A phenylalanine on a β-strand marked this site on cytokinin riboside 5'-monophosphate phosphoribohydrolase. Beside it ran a helix presenting mostly small side chains, and acidic residues lay around the rim. The starting design was an 83-residue helical minibinder. All structures and outcomes described here were predicted by a model, and none was checked at the bench.

Target sequence: MQRPADPHSSLSRRTGPYPGPVNICVFLSAADLDERCTRPAREFAQLLGKGGHTLVWGGSDVGLMKVVADGVQEAGGRLLGVSVEFLAAKARRSADEMVIAPDLAERKRLLLEKADAVVIMVGGTGTLDEATEILELKKHGHTDKPVVLLNTAGFHDGLKAQFRRMEDEGFLPRALTDLVFFAEEPVGALACLEESQGTQGLAPALPRVATPGTHARRTGRPPT

Starting binder sequence: DDDDDDDLTLEERREELRLKKRALDRALAVDWVLKQKARRAMRDDDMSEEQKRKLRRKLRRLLKELEEWEKEIDEEEEELERE

The predicted pose of the binder on its target:
């Protein structure tokens, strides 16, 4: 690993082939929020769109959902909405695709099914419900999709503390760090999702493990 | 050793600290992904137990380096707040 000057910049560089477009599900509030919340959400959306990815989201054209959808489309990304019959009137008309589920349970199932990765932003109990469902599925081995909590302005600090408490007291059968990543910045959240989908197989990436007892050798692929 | 702090104003040091924190966040994200990929590879029959052990030690070492980096940043932030 190269040691960057301040702070070692080599860890932030992309080192493998770009994995191609991925479906990134975002669970988030539909509320109107101030710049403290909307600015990081917009930044994430713009990064997602610049990467040519698809936003998978609840489909509504209001509040923070609108902020994220706008940012993705304006930056060249695609929109795949999954709305529900009783919210269909709020569905964003400019989405590249919109699915209308019959109820909230099917909407949530479709959102997760269509996603390659999940990001959780700020939100209320509906967002928390979605977060805990994907984490429960991961806990039981039903999915291995990356899950990121984007900790805008420390919003998820309380949730992080609660999850740590659950882990410390033996209620999590897997380490918390295996289940979810808490990103403090939009760039970290997107980097996590893109690197998770990268075509760099783990075997070539693990020359850092340079094991003398195997035929493994420095593969010519540098560590990052 | 001290970097170029002697040449920087307090505000410039605070901005430099902010950039360090963003870089660390990105590095922690990459580290997390490497661990997920390593965990999947360890389930693969192609890795020997010795390879798995060496990989676990390397990943632990990397995380400790990043945690020390985080601690240094936290200490720098506390120092700047006292000024």
């Amino acid at each position: 690993m190269q040691r960057p000057a301040d702070p070692h910049s080599s860890l932030s560089r992309r080192t493998g082939p770009y994995p191609g477009p991925v479906n990134i599900c975002v669970f988030l509030s539909a509320a109107d929020l101030d710049e403290r919340c909307t600015r990081p959400a917009r930044e994430f959306a713009q990064l997602l769109g610049k990467g040519g990815h698809t936003l998978v989201w609840g489909g509504s054209d209001v509040g923070l959902m609108k902020v994220v959808a706008d940012g993705v489309q304006e930056a060249g990304g695609r929109l795949l909405g999954v709305s529900v019959e009783f919210l269909a009137a709020k569905a964003r008309r400019s989405a590249d695709e919109m699915v209308i589920a019959p109820d909230l349970a099917e909407r949530k199932r479709l959102l997760l099914e269509k996603a390659d990765a999940v990001v959780i932003m700020v939100g209320g109990t509906g967002t928390l419900d979605e977060a805990t469902e994907i984490l429960e599925l991961k806990k039981h081995g039903h999915t291995d999709k990356p899950v990121v909590l984007l900790n805008t302005a420390g919003f998820h600090d309380g949730l992080k503390a609660q999850f740590r408490r659950m882990e410390d007291e033996g209620f999590l059968p897997r380490a918390l760090t295996d289940l979810v990543f808490f990103a403090e910045e939009p760039v970290g959240a997107l980097a996590c999702l893109e690197e998770s989908q990268g075509t760099q197989g783990l075997a070539p990436a693990l020359p850092r493990v340079a094991t003398p007892g195997t035929h493994a050798r420095r593969t010519g692929r540098p560590p990052t | 050793d001290d970097d170029d702090d002697d040449d920087l104003t307090l505000e410039e040091r605070r901005e430099e600290l902010r950039l360090k924190k963003r870089a660390l966040d990105r590095a922690l994200a990459v580290d997390w992904v490497l661990k997920q990929k390593a965990r999947r590879a360890m389930r693969d029959d192609d890795m020997s137990e010795e390879q798995k052990r060496k990989l676990r030690r390397k990943l632990r070492r990397l995380l400790k380096e990043l945690e020390e980096w985080e601690k240094e940043i936290d200490e720098e932030e506390e120092e700047l707040e006292r000024e």

The binder lay across the site on its first helix. In the middle, its Leu28, Ala29 and Trp32 gathered around target Phe181, with Val33 on the neighbouring target helix. At one end, binder Arg22 paired with target Glu43 and Glu185, and Asp25 hydrogen-bonded to a target loop. At the other, binder Lys37 reached the backbone of target Glu195, while Arg39 and Arg40 paired with target Asp144. Each mutant was made from the best design so far, called the reference, and compared with it.

## Mutant 1: V33A/R39K

With V33A/R39K, predicted binding was essentially unchanged, and the starting design stayed the reference. Binder Ala33 touched target Cys192, Glu195 and Ser196 just as valine had, suggesting that a smaller side chain could serve there. Binder Lys39 paired with target Asp178 instead of Asp144. As the binder shifted, its Arg40 also left Asp144 and its Lys37 gained a salt bridge to target Glu195, so gains and losses may have cancelled.

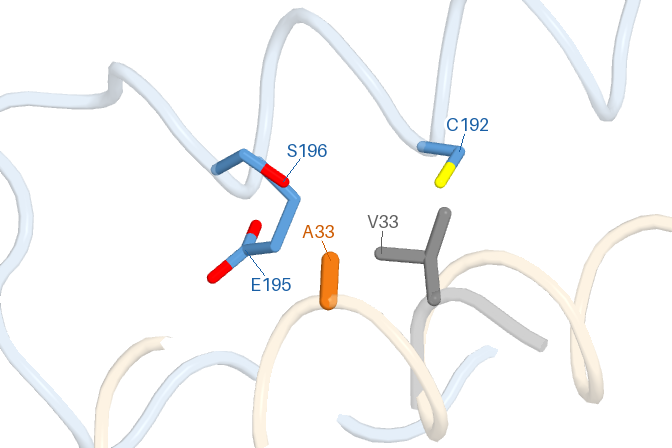
V33A beside target Cys192, Glu195 and Ser196, with the old side chain gray, the new one orange and target residues blue. The close-ups each come from a single predicted structure, whose polar contacts are dashed; some don't hold up in repeat predictions, and the text doesn't count them.

## Mutant 2: K54Y/L62A

K54Y/L62A was about as likely to bind as the reference, by the model, and was not kept. Both positions sat on the binder's second helix and had lacked a steady partner. Tyr54 now grazed target Leu206 and Ala62 met target Pro7, peripheral contacts that apparently added little.

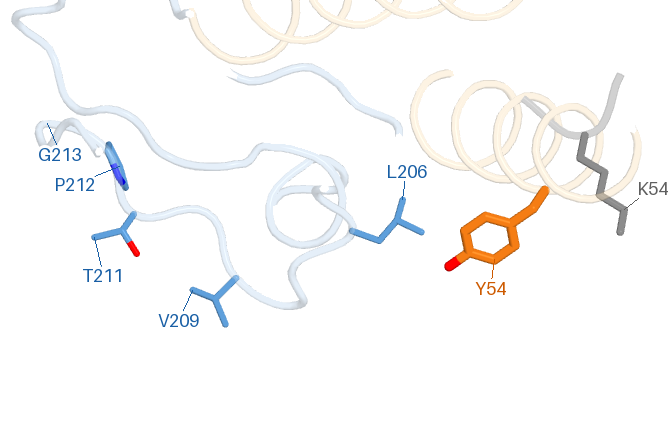
K54Y with target Leu206, Val209 and Pro212.

## Mutant 3: D25L/Q51W

The swaps D25L/Q51W were predicted to weaken binding. Binder Asp25 had hydrogen-bonded to the backbone of target Glu184 and Glu185. Leucine has no polar side-chain atoms for that job and simply rested against target Glu185 and Val187. The binder moved, its Leu28 leaving target Phe181 and its Arg22 leaving Glu185. These losses probably outweighed the new contact between binder Trp51 and target Pro207.

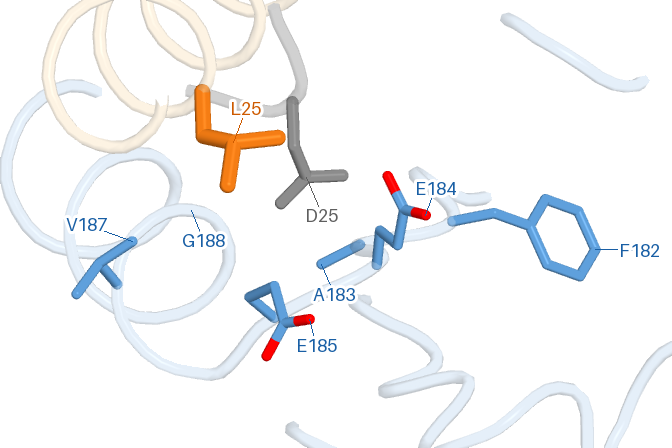
D25L with target Glu184, Glu185 and Val187.

## Mutant 4: E16Q/K37I

E16Q/K37I was expected to be a weaker binder, and the model could not place it reliably. Binder Glu16 had made no lasting contact, whereas Lys37 had donated a hydrogen bond to the backbone of target Glu195. An isoleucine side chain cannot do that, which made K37I the likelier cause, though the swaps were not separated.

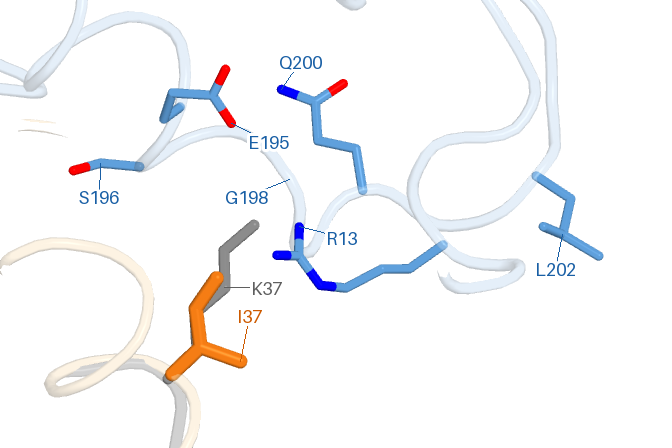
K37I near target Glu195, Ser196 and Gly198.

## Mutant 5: V30I/W32N/R39Y

Predicted binding was reduced for V30I/W32N/R39Y, and no trustworthy arrangement emerged. Binder Trp32 had covered target Pro146, Val180, Phe181 and Cys192 while hydrogen-bonding to the target backbone at Thr177 and Val180. Asparagine offers little of the indole's broad nonpolar surface, a plausible reason for the decline. However, R39Y also removed a charge that had paired with target Asp144, and V30I enlarged a residue next to target Glu195.

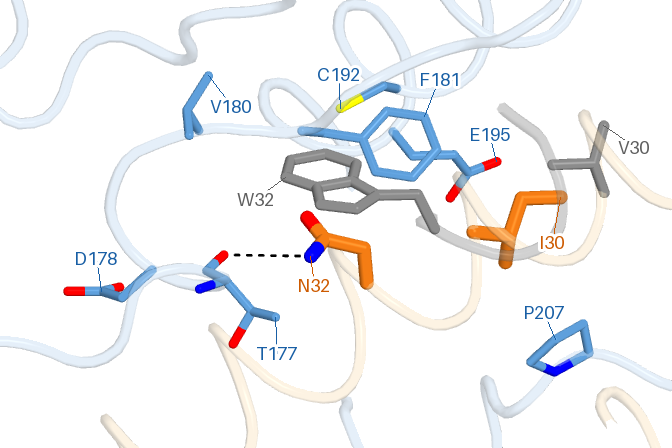
W32N and V30I with target Thr177, Val180, Phe181, Cys192 and Glu195.

## Mutant 6: R39K/L62N

R39K/L62N was predicted to strengthen binding and became the reference. Binder Arg39 had paired with target Asp144, but close to the positive charge of target Arg174. Lys39 instead lay against target Asp178 and formed a salt bridge without that neighbour. Binder Asn62 picked up target Leu206, while Trp32 lost target Pro146 and its hydrogen bond to Val180. R39K had brought no net gain alongside V33A, so the lysine could not take the credit alone.

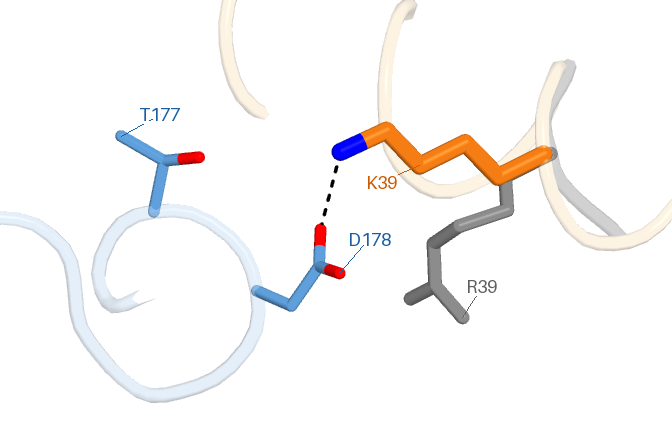
R39K with target Thr177 and Asp178, the old binder superimposed on the new pose.

## Mutant 7: K37Y/K58M

By the model, K37Y/K58M was less likely to bind. In the current reference, binder Lys37 hydrogen-bonded to the backbone of target Glu195 and Gly198, near the end of a helix, where exposed carbonyls suit an ammonium group. Tyr37 exchanged those bonds for contact with target Ala203, seemingly a poor trade. Binder Met58 also lost the light touch that lysine had made on target Ala203 and Pro204.

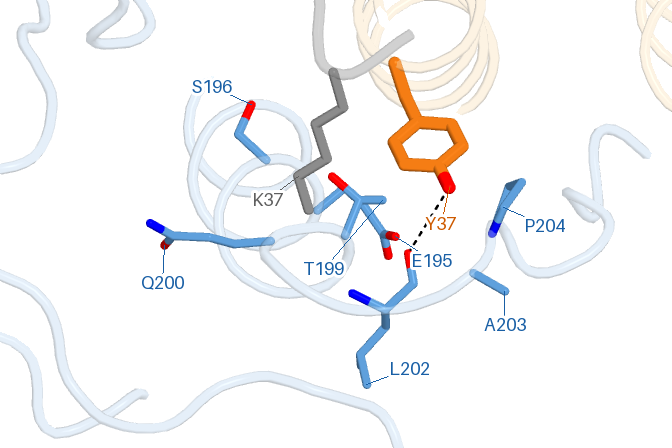
K37Y with target Glu195, Ser196 and Ala203.

## Mutant 8: K20E/A29K/L55G

The triple swap K20E/A29K/L55G sharply reduced predicted binding and left the binder's placement uncertain. Its Ala29 had been tucked against target Phe181, Gly188 and Cys192, where a long, charged lysine would probably find neither room nor a partner. Binder Lys20 and Leu55 had little or no contact with the target, although glycine at 55 could also have destabilized the second helix.

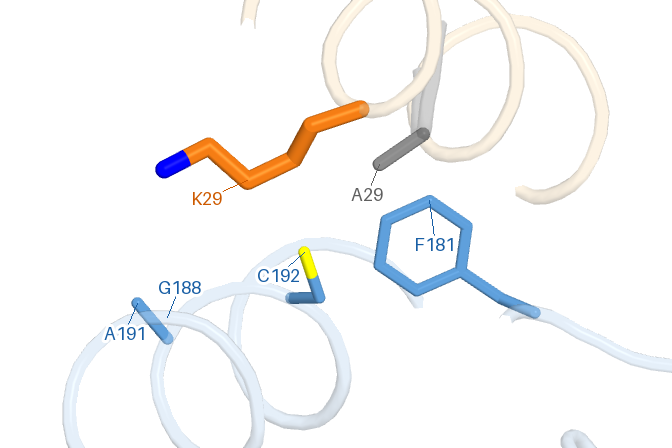
A29K with target Phe181, Gly188, Ala191 and Cys192.

## Mutant 9: R22E/R26V/R61E

R22E/R26V/R61E was expected to be a stronger binder, and all three swaps were carried forward. Binder Arg26 had only skimmed the target helix in the reference, whereas Val26 settled on target Val187 and Ala191, a good chemical match for a compact hydrophobic residue. Binder Glu22 gave up the salt bridge to target Glu43 and placed a negative charge near both Glu43 and Glu185, which ought to be unfavorable. Binder position 61 had no steady contact either way. The valine may have paid for the repulsion, but no mutant isolated it.

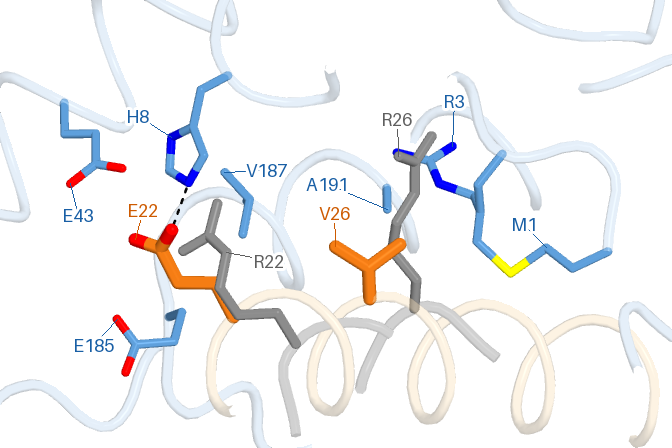
R22E and R26V with target Glu43, Glu185, Val187 and Ala191.

## Mutant 10: A29G/N62Y

A29G/N62Y was predicted to weaken binding. Without its methyl group, binder residue 29 only brushed target Phe181 and Cys192, and binder Trp32 slipped off Cys192 too. Glycine is also a poor helix former. Binder Tyr62 met target Leu206 and Pro207 in place of Val209. Taken with A29K, this suggested an alanine-sized space at position 29, although both swaps came with others.

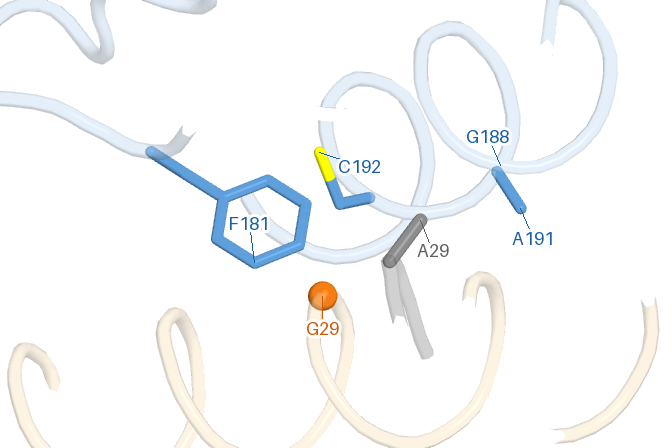
A29G with target Phe181, Gly188, Ala191 and Cys192.

## Mutant 11: K21E/Q36T

With K21E/Q36T, predicted binding was reduced. Binder Gln36 had hydrogen-bonded to the backbone of target Thr177, and the shorter threonine no longer reached. Meanwhile, binder Glu21 brought a negative charge close to target Glu185. Either change could have been responsible.

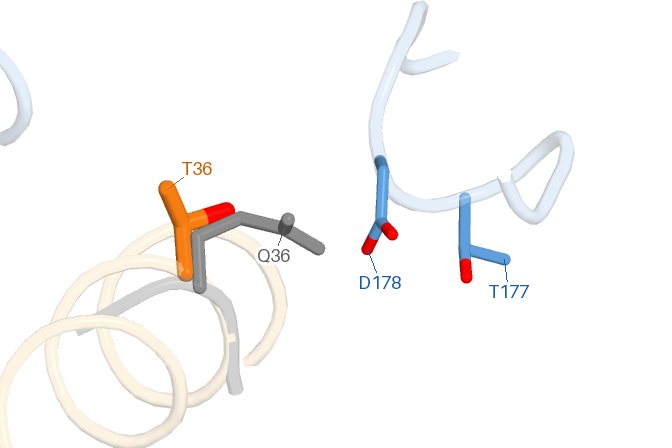
Q36T with target Thr177 and Asp178.

## Mutant 12: V30I/K58I

V30I/K58I left predicted binding about the same, so the reference stood. Binder Ile30 lost the contact that valine had made with target Glu195, and binder residue 58 merely moved its glancing touch from target Pro207 to Leu206. Neither contact appeared to bear much load.

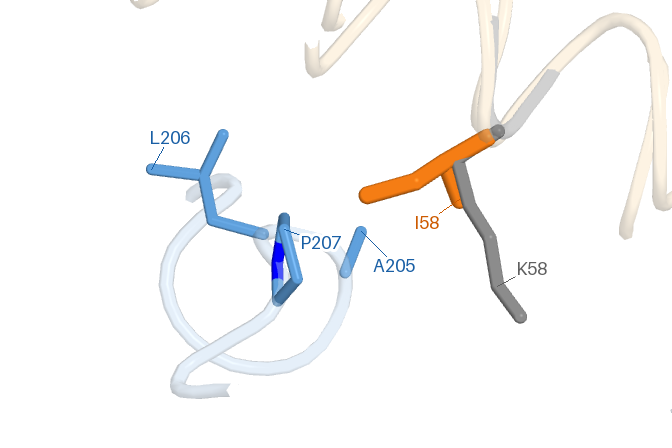
K58I with target Ala205, Leu206 and Pro207, the old binder superimposed on the new pose.

## Mutant 13: A23S/K37W

The model found A23S/K37W far less likely to bind. Binder Lys37 had held the backbone of target Glu195 and leaned on target Leu202, whereas tryptophan found no steady partner. Binder Ser23 added only a faint contact with target Pro7. Isoleucine, tyrosine and tryptophan at 37 had now each accompanied a decline, pointing to the lysine's hydrogen bond as something bulk could not replace.

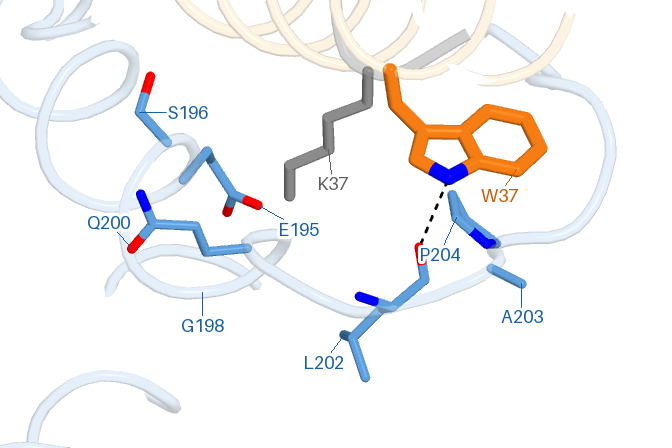
K37W with target Glu195, Gly198 and Leu202.

## Mutant 14: V26D/W69T

V26D/W69T was expected to be a much weaker binder, with no dependable pose. Aspartate at binder position 26 would press a charge onto the nonpolar target residues Val187 and Ala191, probably shedding water with nothing in return. Binder Trp69 had no steady target contact, but its removal might have disturbed the binder's own packing.

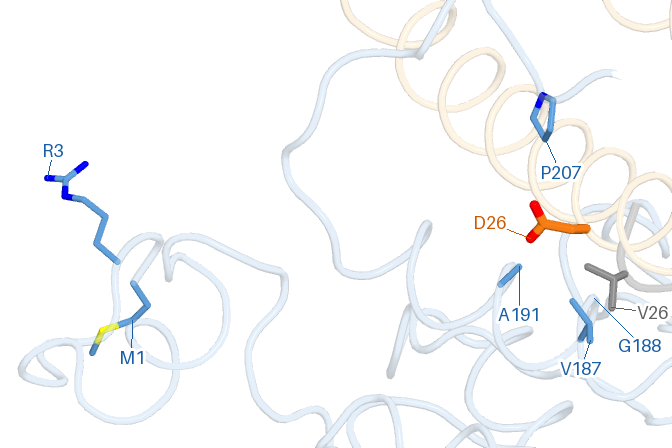
V26D with target Val187, Gly188 and Ala191.

## Mutant 15: D25Y/N62W

Predicted binding was greatly reduced by D25Y/N62W, and the model could not settle on a complex. Binder Asp25 had fitted closely against target Ala183, Glu184, Glu185 and Gly188, hydrogen-bonding to the loop backbone. A tyrosine ring was unlikely to fit there or reproduce those bonds, in keeping with the earlier leucine result. Tryptophan at binder position 62, where asparagine had touched target Val209, may have contributed.

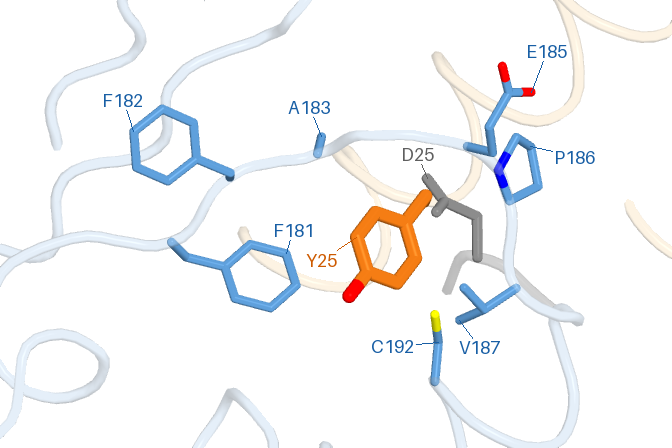
D25Y with target Phe181, Ala183, Glu185 and Val187.

## Mutant 16: R18Q/A23E

R18Q/A23E was more likely to bind, by the model, and became the reference. Binder Arg18 had lacked a steady partner, but Gln18 hydrogen-bonded to target Glu185, its amide being a suitable donor. Binder position 23 remained outside the interface. The pose also shifted, bringing binder Glu65 and Leu66 onto target Leu11 and binder Trp69 onto target His8. The gain could have come from the hydrogen bond, these second-helix contacts or both.

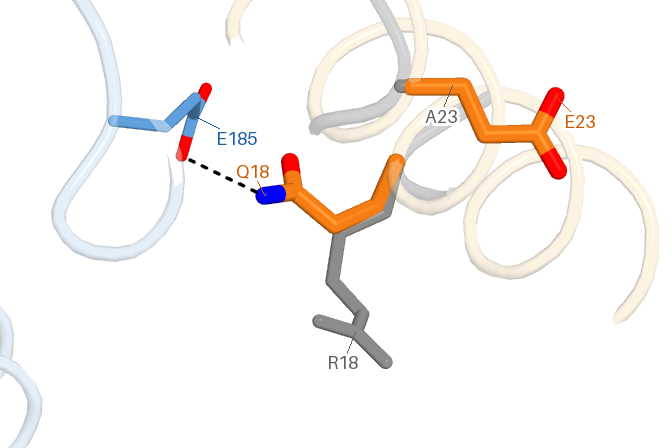
A23E and R18Q with target Glu185, the old binder superimposed on the new pose.

## What the target wanted

The best design overall carried R18Q/R22E/A23E/R26V/R39K/R61E/L62N. It was expected to be a far stronger binder than the starting design, and its interface was predicted with confidence.

Final binder sequence: DDDDDDDLTLEERREELQLKKEELDVALAVDWVLKQKAKRAMRDDDMSEEQKRKLRRKLRENLKELEEWEKEIDEEEEELERE

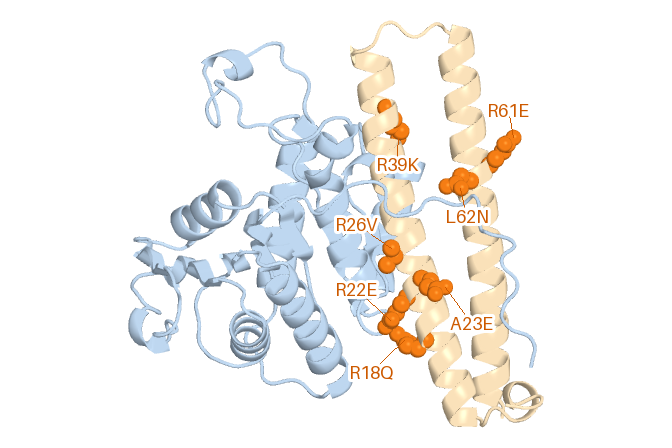
The whole final complex, with the target pale blue, the binder pale orange and side chains that differ from the start as orange spheres.

The predictions favored a binder helix with a closely fitted nonpolar centre: Leu28 and the broad ring of Trp32 on target Phe181, alanine at 29 against target Phe181 and Cys192, and a compact hydrophobic residue at 26 on target Val187 and Ala191. Binder positions 30 and 33 seemed to tolerate modest changes in size.

Around that centre, they favored polar side chains able to reach the target backbone: binder Asp25 to Glu184 and Glu185, Gln36 to Thr177, and Lys37 to Glu195. Binder Lys39 on target Asp178 and Gln18 on target Glu185 accompanied predicted gains, though neither was tested alone. Matching every rim charge appeared unnecessary, since binder Glu22 was tolerated beside two target glutamates.

Allowing that every swap came with others, the predictions argued against charge at binder position 26, lysine or glycine at 29, smaller polar residues at 32 or 36, and hydrophobic or aromatic replacements for Asp25 and Lys37.